Biochemist: What surface does this nanobody cover on its target, a bacterial fibronectin type III domain-containing protein?

Structural biologist: A patch of beta strands and adjoining loops, including a tryptophan and several alanines. Every structure and binding effect we discuss is computed, with no experiment behind it.

Biochemist: The target sequence is MTRLNLITLAAMANAPAPPKGVTIEGAVTPNTTLKWQAQSGAAAYRVWWRSTTAPQWQHSRWVAADAMPANQLTLSNIVIDDWFFGVSAVSADGYESPVVFPGDPGSF

The starting nanobody is QVQLQESGGGLVQPGGSLRLSCAASGRTSSRYVMGWFRQAPGKGREFVASILTKVKGTDYTDSVKGRFTISRDNAKNTMYLQMNNLKPEDTATYYCARDDAGISENDPDGYDHWGQGTQVTVSS

Here is the predicted structure of the unmutated complex.
């Protein structure tokens, strides 16, 4: 607990603000696409997902802030209804924002 | 143009350690994911580890977490894979790879550039 608290305080003080405008789509496809707005101070983002029954994040992928395509990620063969998703922003020094959940499909 | 060259493979006893190197030659870029994959006989290439070099963001396959460490020396333009506590199931040809899109990939089809491979054999 103490070690986690120190790491959390450093991350919050030096991390970018959490990503905004996080959306998700994949209603009729085996794939899930996340999109988000570019976040000032982010050098990269992490896209997270976990089984709807898992207590913590299980998987992630990194997306550079200047990646092509920018500010989005399509996860092949990850069915939107089976998973929870999130996005965090990461500074050049490695400090990570809280993970933000997308809105429901169709709720922007 | 990017060329990747692996080294450091060899024969090792179970419980032993090896350090693989992947030297990159060609133009420097600020946006890359580099990764290690392995292929055992009769199997496809499987993801081992990746690093997003811009922020030192790392990912590992579950079977190597806590045993393998990916790193990069920007001055030498070299990526490393430190492999500790090696097991017979780690026996494979190890490949380094690079993706220029800036998105980490666990699927080998997402990587544009590959080395020739280096053999790691863990004898029981």
């Amino acid at each position: 607990m103490t070690r986690l608290n120190l790491i959390t305080l450093a991350a919050m003080a030096n991390a970018p603000a959490p990503p905004k405008g996080v959306t998700i789509e994949g209603a009729v496809t085996p794939n899930t696409t996340l999109k988000w707005q570019a976040q000032s101070g982010a050098a990269a983002y992490r896209v997270w997902w976990r089984s709807t029954t898992a207590p913590q994040w299980q998987h992630s992928r990194w997306v550079a802030a200047d990646a092509m395509p920018a500010n989005q990620l399509t996860l092949s063969n990850i069915v939107i209804d089976d998973w929870f998703f999130g996005v965090s922003a990461v500074s050049a020094d490695g400090y990570e924002s809280p993970v933000v959940f997308p809105g429901d499909p169709g709720s922007f | 143009q990017v060329q990747l060259q692996e080294s450091g493979g060899g024969l090792v006893q179970p419980g032993g350690s090896l350090r693989l190197s992947c030297a990159a030659s060609g133009r420097t870029s600020s946006r890359y994911v580099m990764g290690w994959f392995r292929q055992a006989p009769g199997k496809g290439r499987e993801f081992v580890a990746s690093i997003l070099t811009k922020v030192k963001g790392t990912d590992y396959t579950d079977s190597v977490k806590g045993r393998f460490t990916i790193s990069r020396d920007n001055a030498k333009n070299t990526m490393y894979l430190q492999m500790n506590n090696l097991k017979p199931e780690d026996t494979a040809t190890y490949y380094c790879a690079r993706d220029d899109a800036g998105i980490s990939e666990n699927d080998p089809d997402g990587y544009d550039h590959w080395g020739q491979g280096t053999q790691v054999t863990v004898s029981s």

Numbering is sequential along each chain, with no antibody scheme. Each candidate is compared with the parent, the best design so far. In the binder's CDR3, A101 makes a backbone hydrogen bond with target M68. True or false: A101R would outperform the parent.

Structural biologist: True, it is predicted to, and becomes the parent. R101 keeps that bond, while binder K54 loses its salt bridge to target D66. The contacts don't explain the gain.

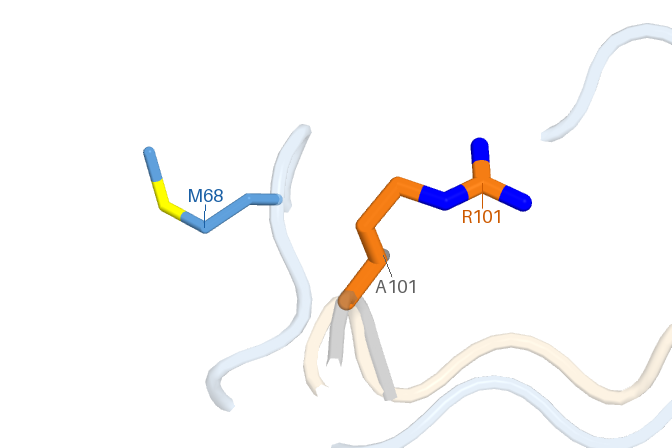
A101R beside target M68, with the old side chain gray, the new one orange and target residues blue. In every panel, a dashed line is a polar contact in that particular model; the description keeps to bonds found in a majority of the models.

Biochemist: Binder D59 in CDR2 grazes target S60, R61 and W62, and G102 in CDR3 pairs backbones with target A64. Would D59Y+G102D help or hurt?

Structural biologist: Hurt badly, by prediction. No reliable pose emerges. A side chain at 102 may crowd the backbone pairing, but either substitution could be responsible.

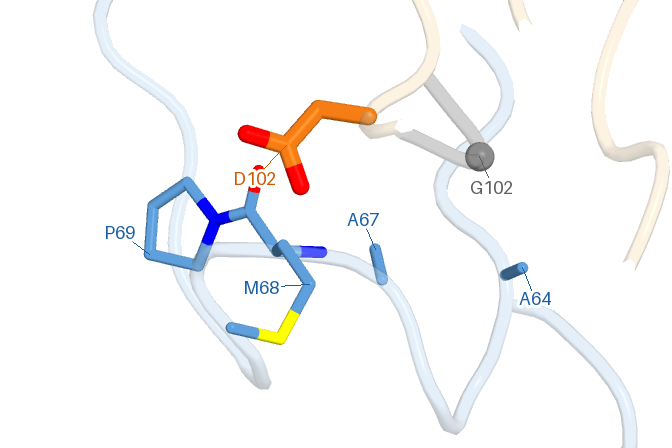
G102D laid onto the parent's pose, near target A64, A67, M68 and P69.

Biochemist: Binder R31 in CDR1 rests against target D66, and E105 in CDR3 brushes target R61. Does R31S+E105S disrupt association?

Structural biologist: No, predicted association improves, and both substitutions carry forward. S31 hydrogen-bonds to D66 through backbone and side chain, while S105 still only brushes R61. Binder T58 loses a backbone hydrogen bond to target W62, and binder N106 its contact with R61. Serine's short hydroxyl may suit the aspartate, though neither substitution is isolated.

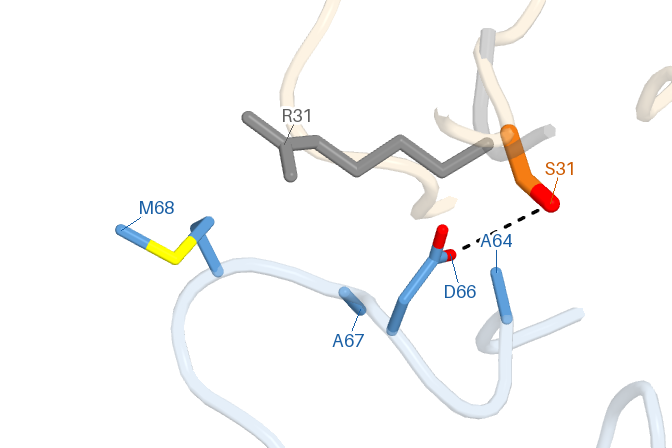
R31S with target A64, D66, A67 and M68.

Biochemist: Binder G57 in CDR2 has only glancing contact with target W62. After G57L, does binding go down?

Structural biologist: Yes, predicted binding falls. L57 lies against target W62 and V90, but binder V55 loses its contact with W62. The leucine seems to displace a useful neighbor.

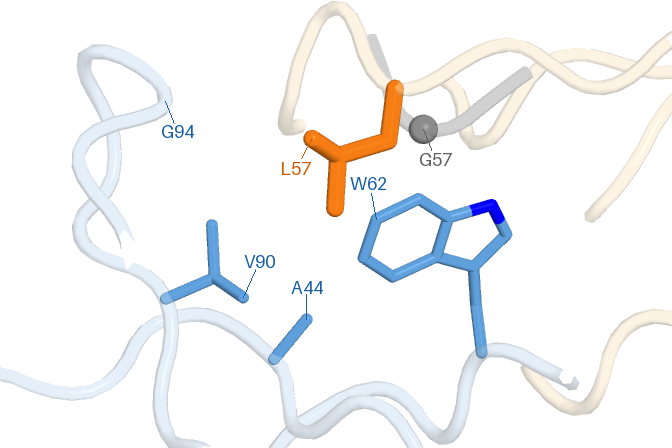
G57L among target A44, W62, V90 and G94.

Biochemist: Binder D100 in CDR3 has no lasting target contact. Suppose we swap in G57L+D100E, again replacing the glycine beside W62. Is that an upgrade?

Structural biologist: No, a large predicted downgrade. L57 again meets W62 and V90, E100 makes no stable contact, and now both L52 and V55 of the binder lose W62. Disturbed packing around the tryptophan is a plausible cause.

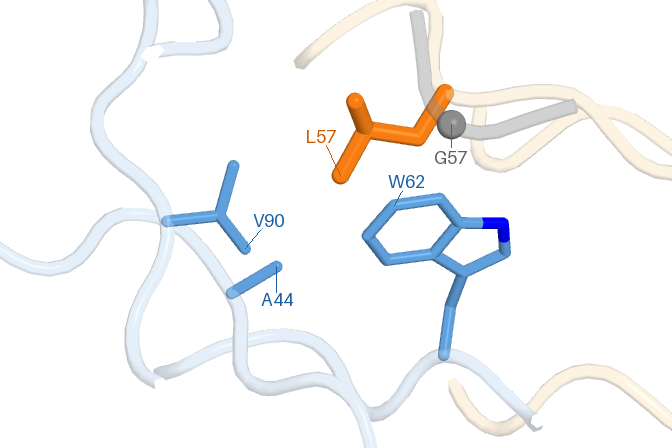
G57L, in the G57L+D100E candidate, with target A44, W62 and V90.

Biochemist: And D100E alone, at that position with no steady partner? Its effect on binding?

Structural biologist: Negative, as modelled. E100 finds no partner either, so contacts offer no explanation. The shorter aspartate may help shape CDR3.

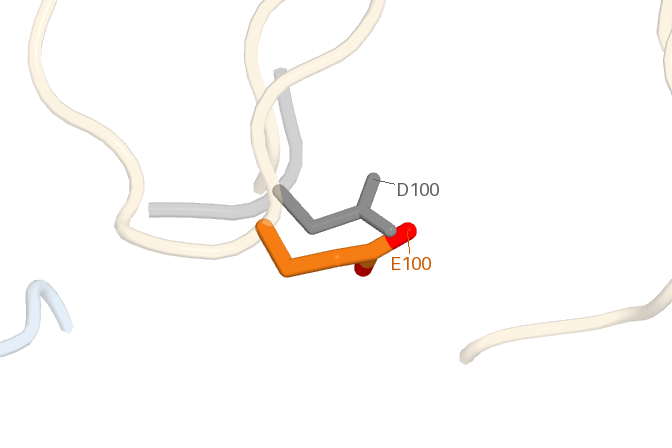
D100E, with no target residue close enough to draw.

Biochemist: Binder K56 in CDR2 has no consistent contact, and G57 just skims W62. True or false: K56P+G57L would outperform the parent.

Structural biologist: False, it is expected to underperform. P56 reaches target D93 and G94, and L57 covers W62 and V90, but V55 again loses W62. Proline's added contacts apparently don't make up for the leucine.

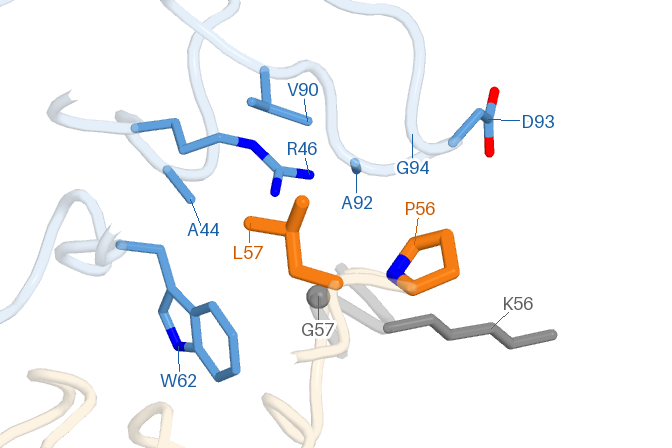
K56P+G57L near target A44, R46, W62, V90, A92, D93 and G94.

Biochemist: Binder S30 in CDR1 lightly touches target D66. Would S30N help or hurt?

Structural biologist: Neither, really, in the prediction, so serine stays. N30 touches D66 just as lightly, so a small polar swap seems to add nothing.

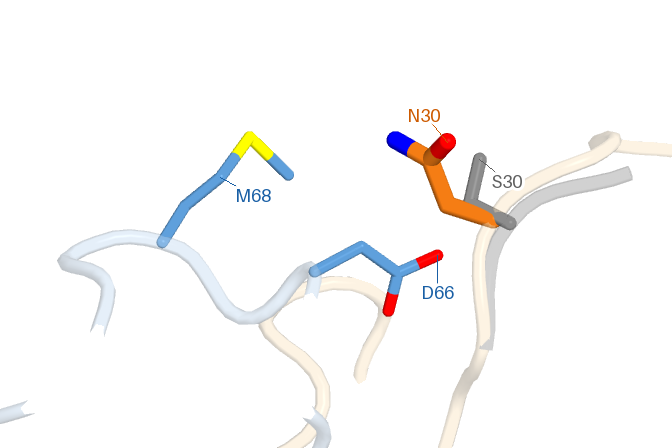
S30N near target D66 and M68.

Biochemist: With S30 still at the fringe of D66, and binder G110 in CDR3 lacking a steady contact, does S30R+G110E disrupt association?

Structural biologist: No, association is predicted to strengthen, and this is the new parent. R30 hydrogen-bonds to the D66 backbone and leans on target M68, while E110 forms a salt bridge with target R61. The K54 bridge to D66 and the T58 bond to W62 both return. Arginine's reach and glutamate's complementary charge could each contribute; their shares are unknown.

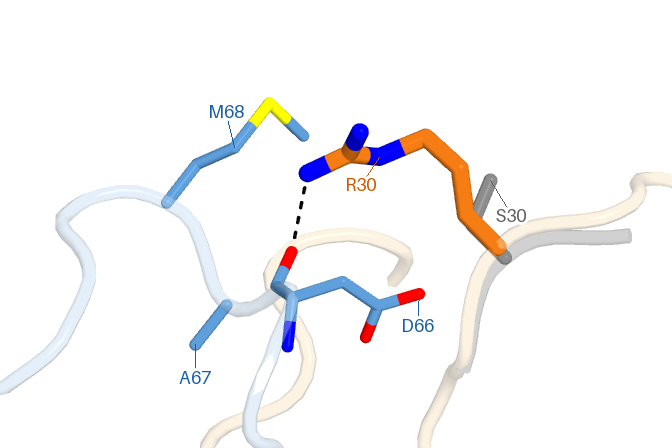
S30R with target D66, A67 and M68.

Biochemist: Binder L52 in CDR2 sits against target W62 and A64, and I103 in CDR3 against target V63 and A67. After L52Y+I103T, does binding drop?

Structural biologist: Yes, steeply, in the model. Y52 keeps W62 and hydrogen-bonds to the A64 backbone, but T103 only skims target W62, V63 and L73. Binder V55 trades target V90 for A92, and T58 loses its bond. Smaller, polar threonine probably covers the hydrophobic patch poorly, though tyrosine's bulk may also cost.

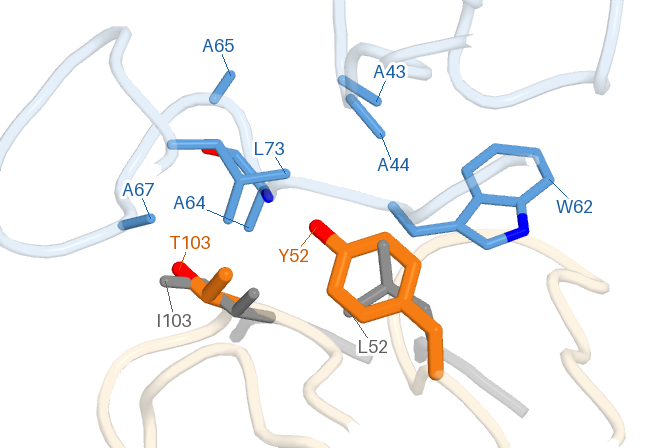
L52Y+I103T among target A43, A44, W62, A64, A65, A67 and L73.

Biochemist: Binder D100 now grazes target M68. S104 in CDR3 bonds through its backbone to target R61 and W62, rests on W62, and offers its hydroxyl to the W62 backbone. Would D100K+S104I be an upgrade?

Structural biologist: No, a major computed downgrade. I104 keeps the backbone bonds and packing but has no hydroxyl to offer. K100 makes no lasting contact, and K54 loses its D66 bridge. The missing hydroxyl is a suspect, as is the charge reversal.

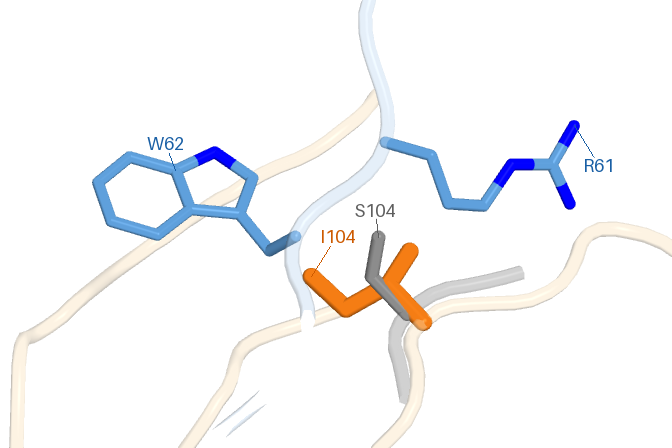
S104I with target R61 and W62.

Biochemist: Binder V55 nestles against target A43, A44, W62 and V90, and S104 has those bonds to R61 and W62. What's the effect of V55I+S104I?

Structural biologist: Negative, and strongly so by prediction. I55 retains only A44 and W62, and the hydroxyl bond at 104 disappears again. Both S104I candidates fare poorly, which points to that bond without isolating it. Isoleucine may also fit less snugly at 55.

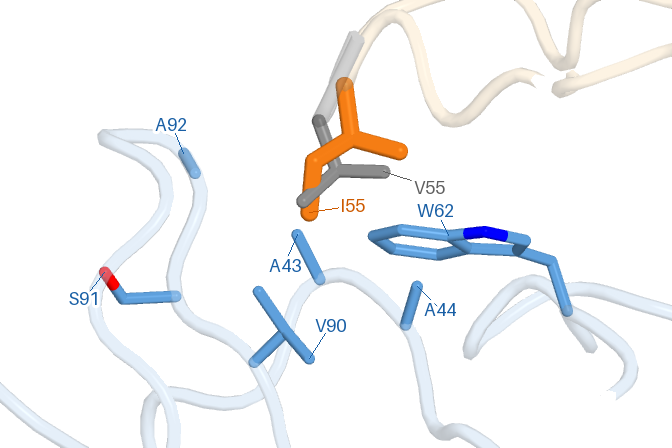
V55I among target A43, A44, W62, V90, S91 and A92.

Biochemist: Binder G102 pairs backbones with target A64. True or false: G102K would outperform the parent.

Structural biologist: False, it is predicted to do far worse. K102 keeps the pairing, contacts target A64, D66 and A67, and forms a salt bridge with D66. But binder R30 loses its hold on D66 and M68, and S31 its backbone bond to D66. A side chain here probably crowds out CDR1, which also fits the G102D-containing candidate.

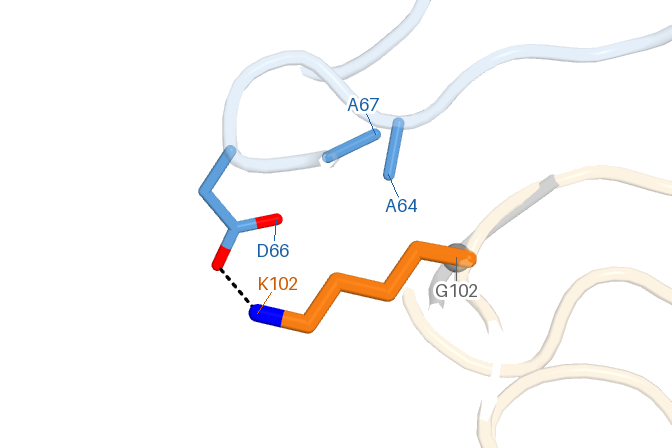
G102K with target A64, D66 and A67.

Biochemist: Would L52R help or hurt, replacing the binder leucine that lies against target W62 and A64?

Structural biologist: Hurt severely, the prediction says. No dependable pose remains to inspect. Presumably this nonpolar spot has trouble accommodating a long, charged side chain, and the earlier tyrosine may likewise have been too large and polar.

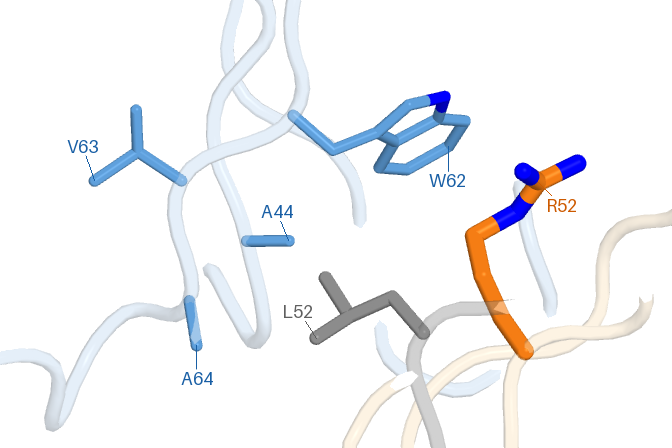
L52R near target A44, W62, V63 and A64.

Biochemist: Binder S29 in CDR1 makes only faint contact with target D66. Does S29K disrupt association?

Structural biologist: No, predicted association is essentially unchanged, and the parent stands. K29 remains marginal to D66, probably too peripheral for its charge to matter.

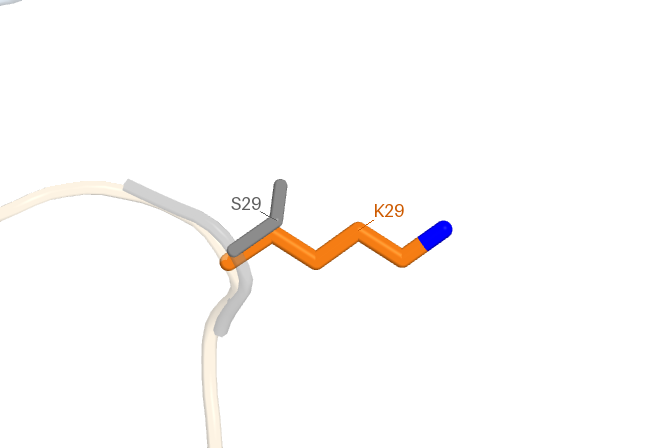
S29K, with no target residue close enough to draw.

Biochemist: Binder G57 skims target W62, and D100 skims target M68. After G57N+D100S, does binding go down?

Structural biologist: Yes, it is expected to. N57 settles against W62, while S100 has no steady contact. Binder V55 loses W62 and V90, T58 loses its bond, and binder R101 comes close to the like-charged target R61. Asparagine seems to displace V55 much as leucine does, though the change at 100 may contribute.

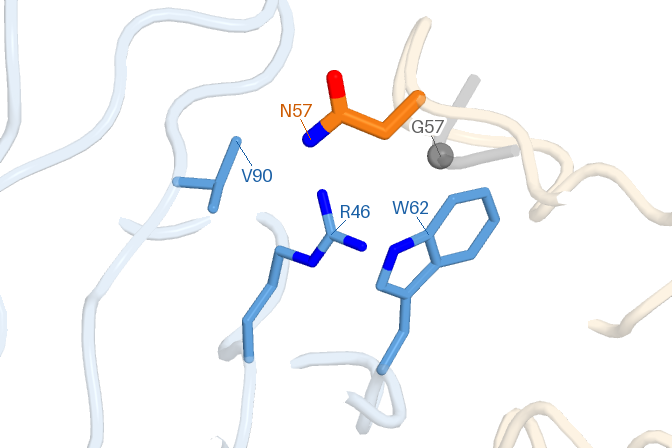
G57N near target R46, W62 and V90.

Biochemist: Which design comes out best overall?

Structural biologist: The one carrying S30R+R31S+A101R+E105S+G110E, with a confidently modelled interface and predicted binding far better than the start. Its sequence is QVQLQESGGGLVQPGGSLRLSCAASGRTSRSYVMGWFRQAPGKGREFVASILTKVKGTDYTDSVKGRFTISRDNAKNTMYLQMNNLKPEDTATYYCARDDRGISSNDPDEYDHWGQGTQVTVSS

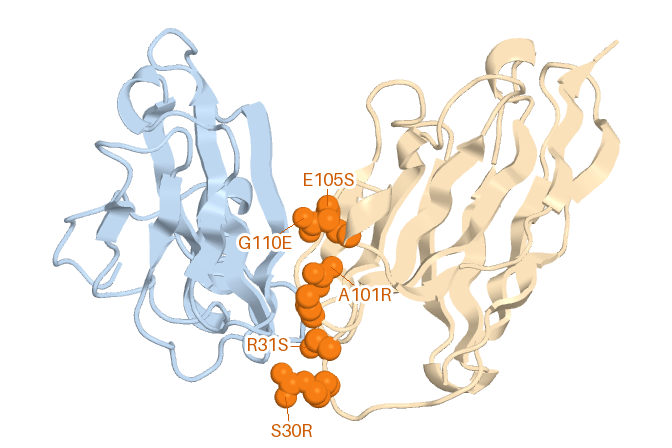
The final complex, with the target pale blue, the binder pale orange and side chains that differ from the start as orange spheres.

Biochemist: So what does this target want from a binder?

Structural biologist: The predictions favor a CDR3 that runs closely along the target backbone, with binder positions 101, 102 and 104 bonding to target M68, A64 and W62. That suggests glycine at 102 and serine's small hydroxyl at 104, with hydrophobic I103 covering target V63 and A67. Arginine is preferred to alanine at 101, for unclear reasons.

Around target W62, they favor modest aliphatic side chains at binder 52 and 55, and glycine at 57 to leave them room. At the edges, they favor polar partners: binder R30, S31 and K54 for target D66, and binder E110 for target R61, although the substitutions at 30, 31 and 110 are assessed only in pairs.

They argue against bulk at binder 57 or 102, arginine at 52, and replacing D100, despite its scant contact. Above all, they discourage new contacts that cost the binder its existing hold on target W62 or D66.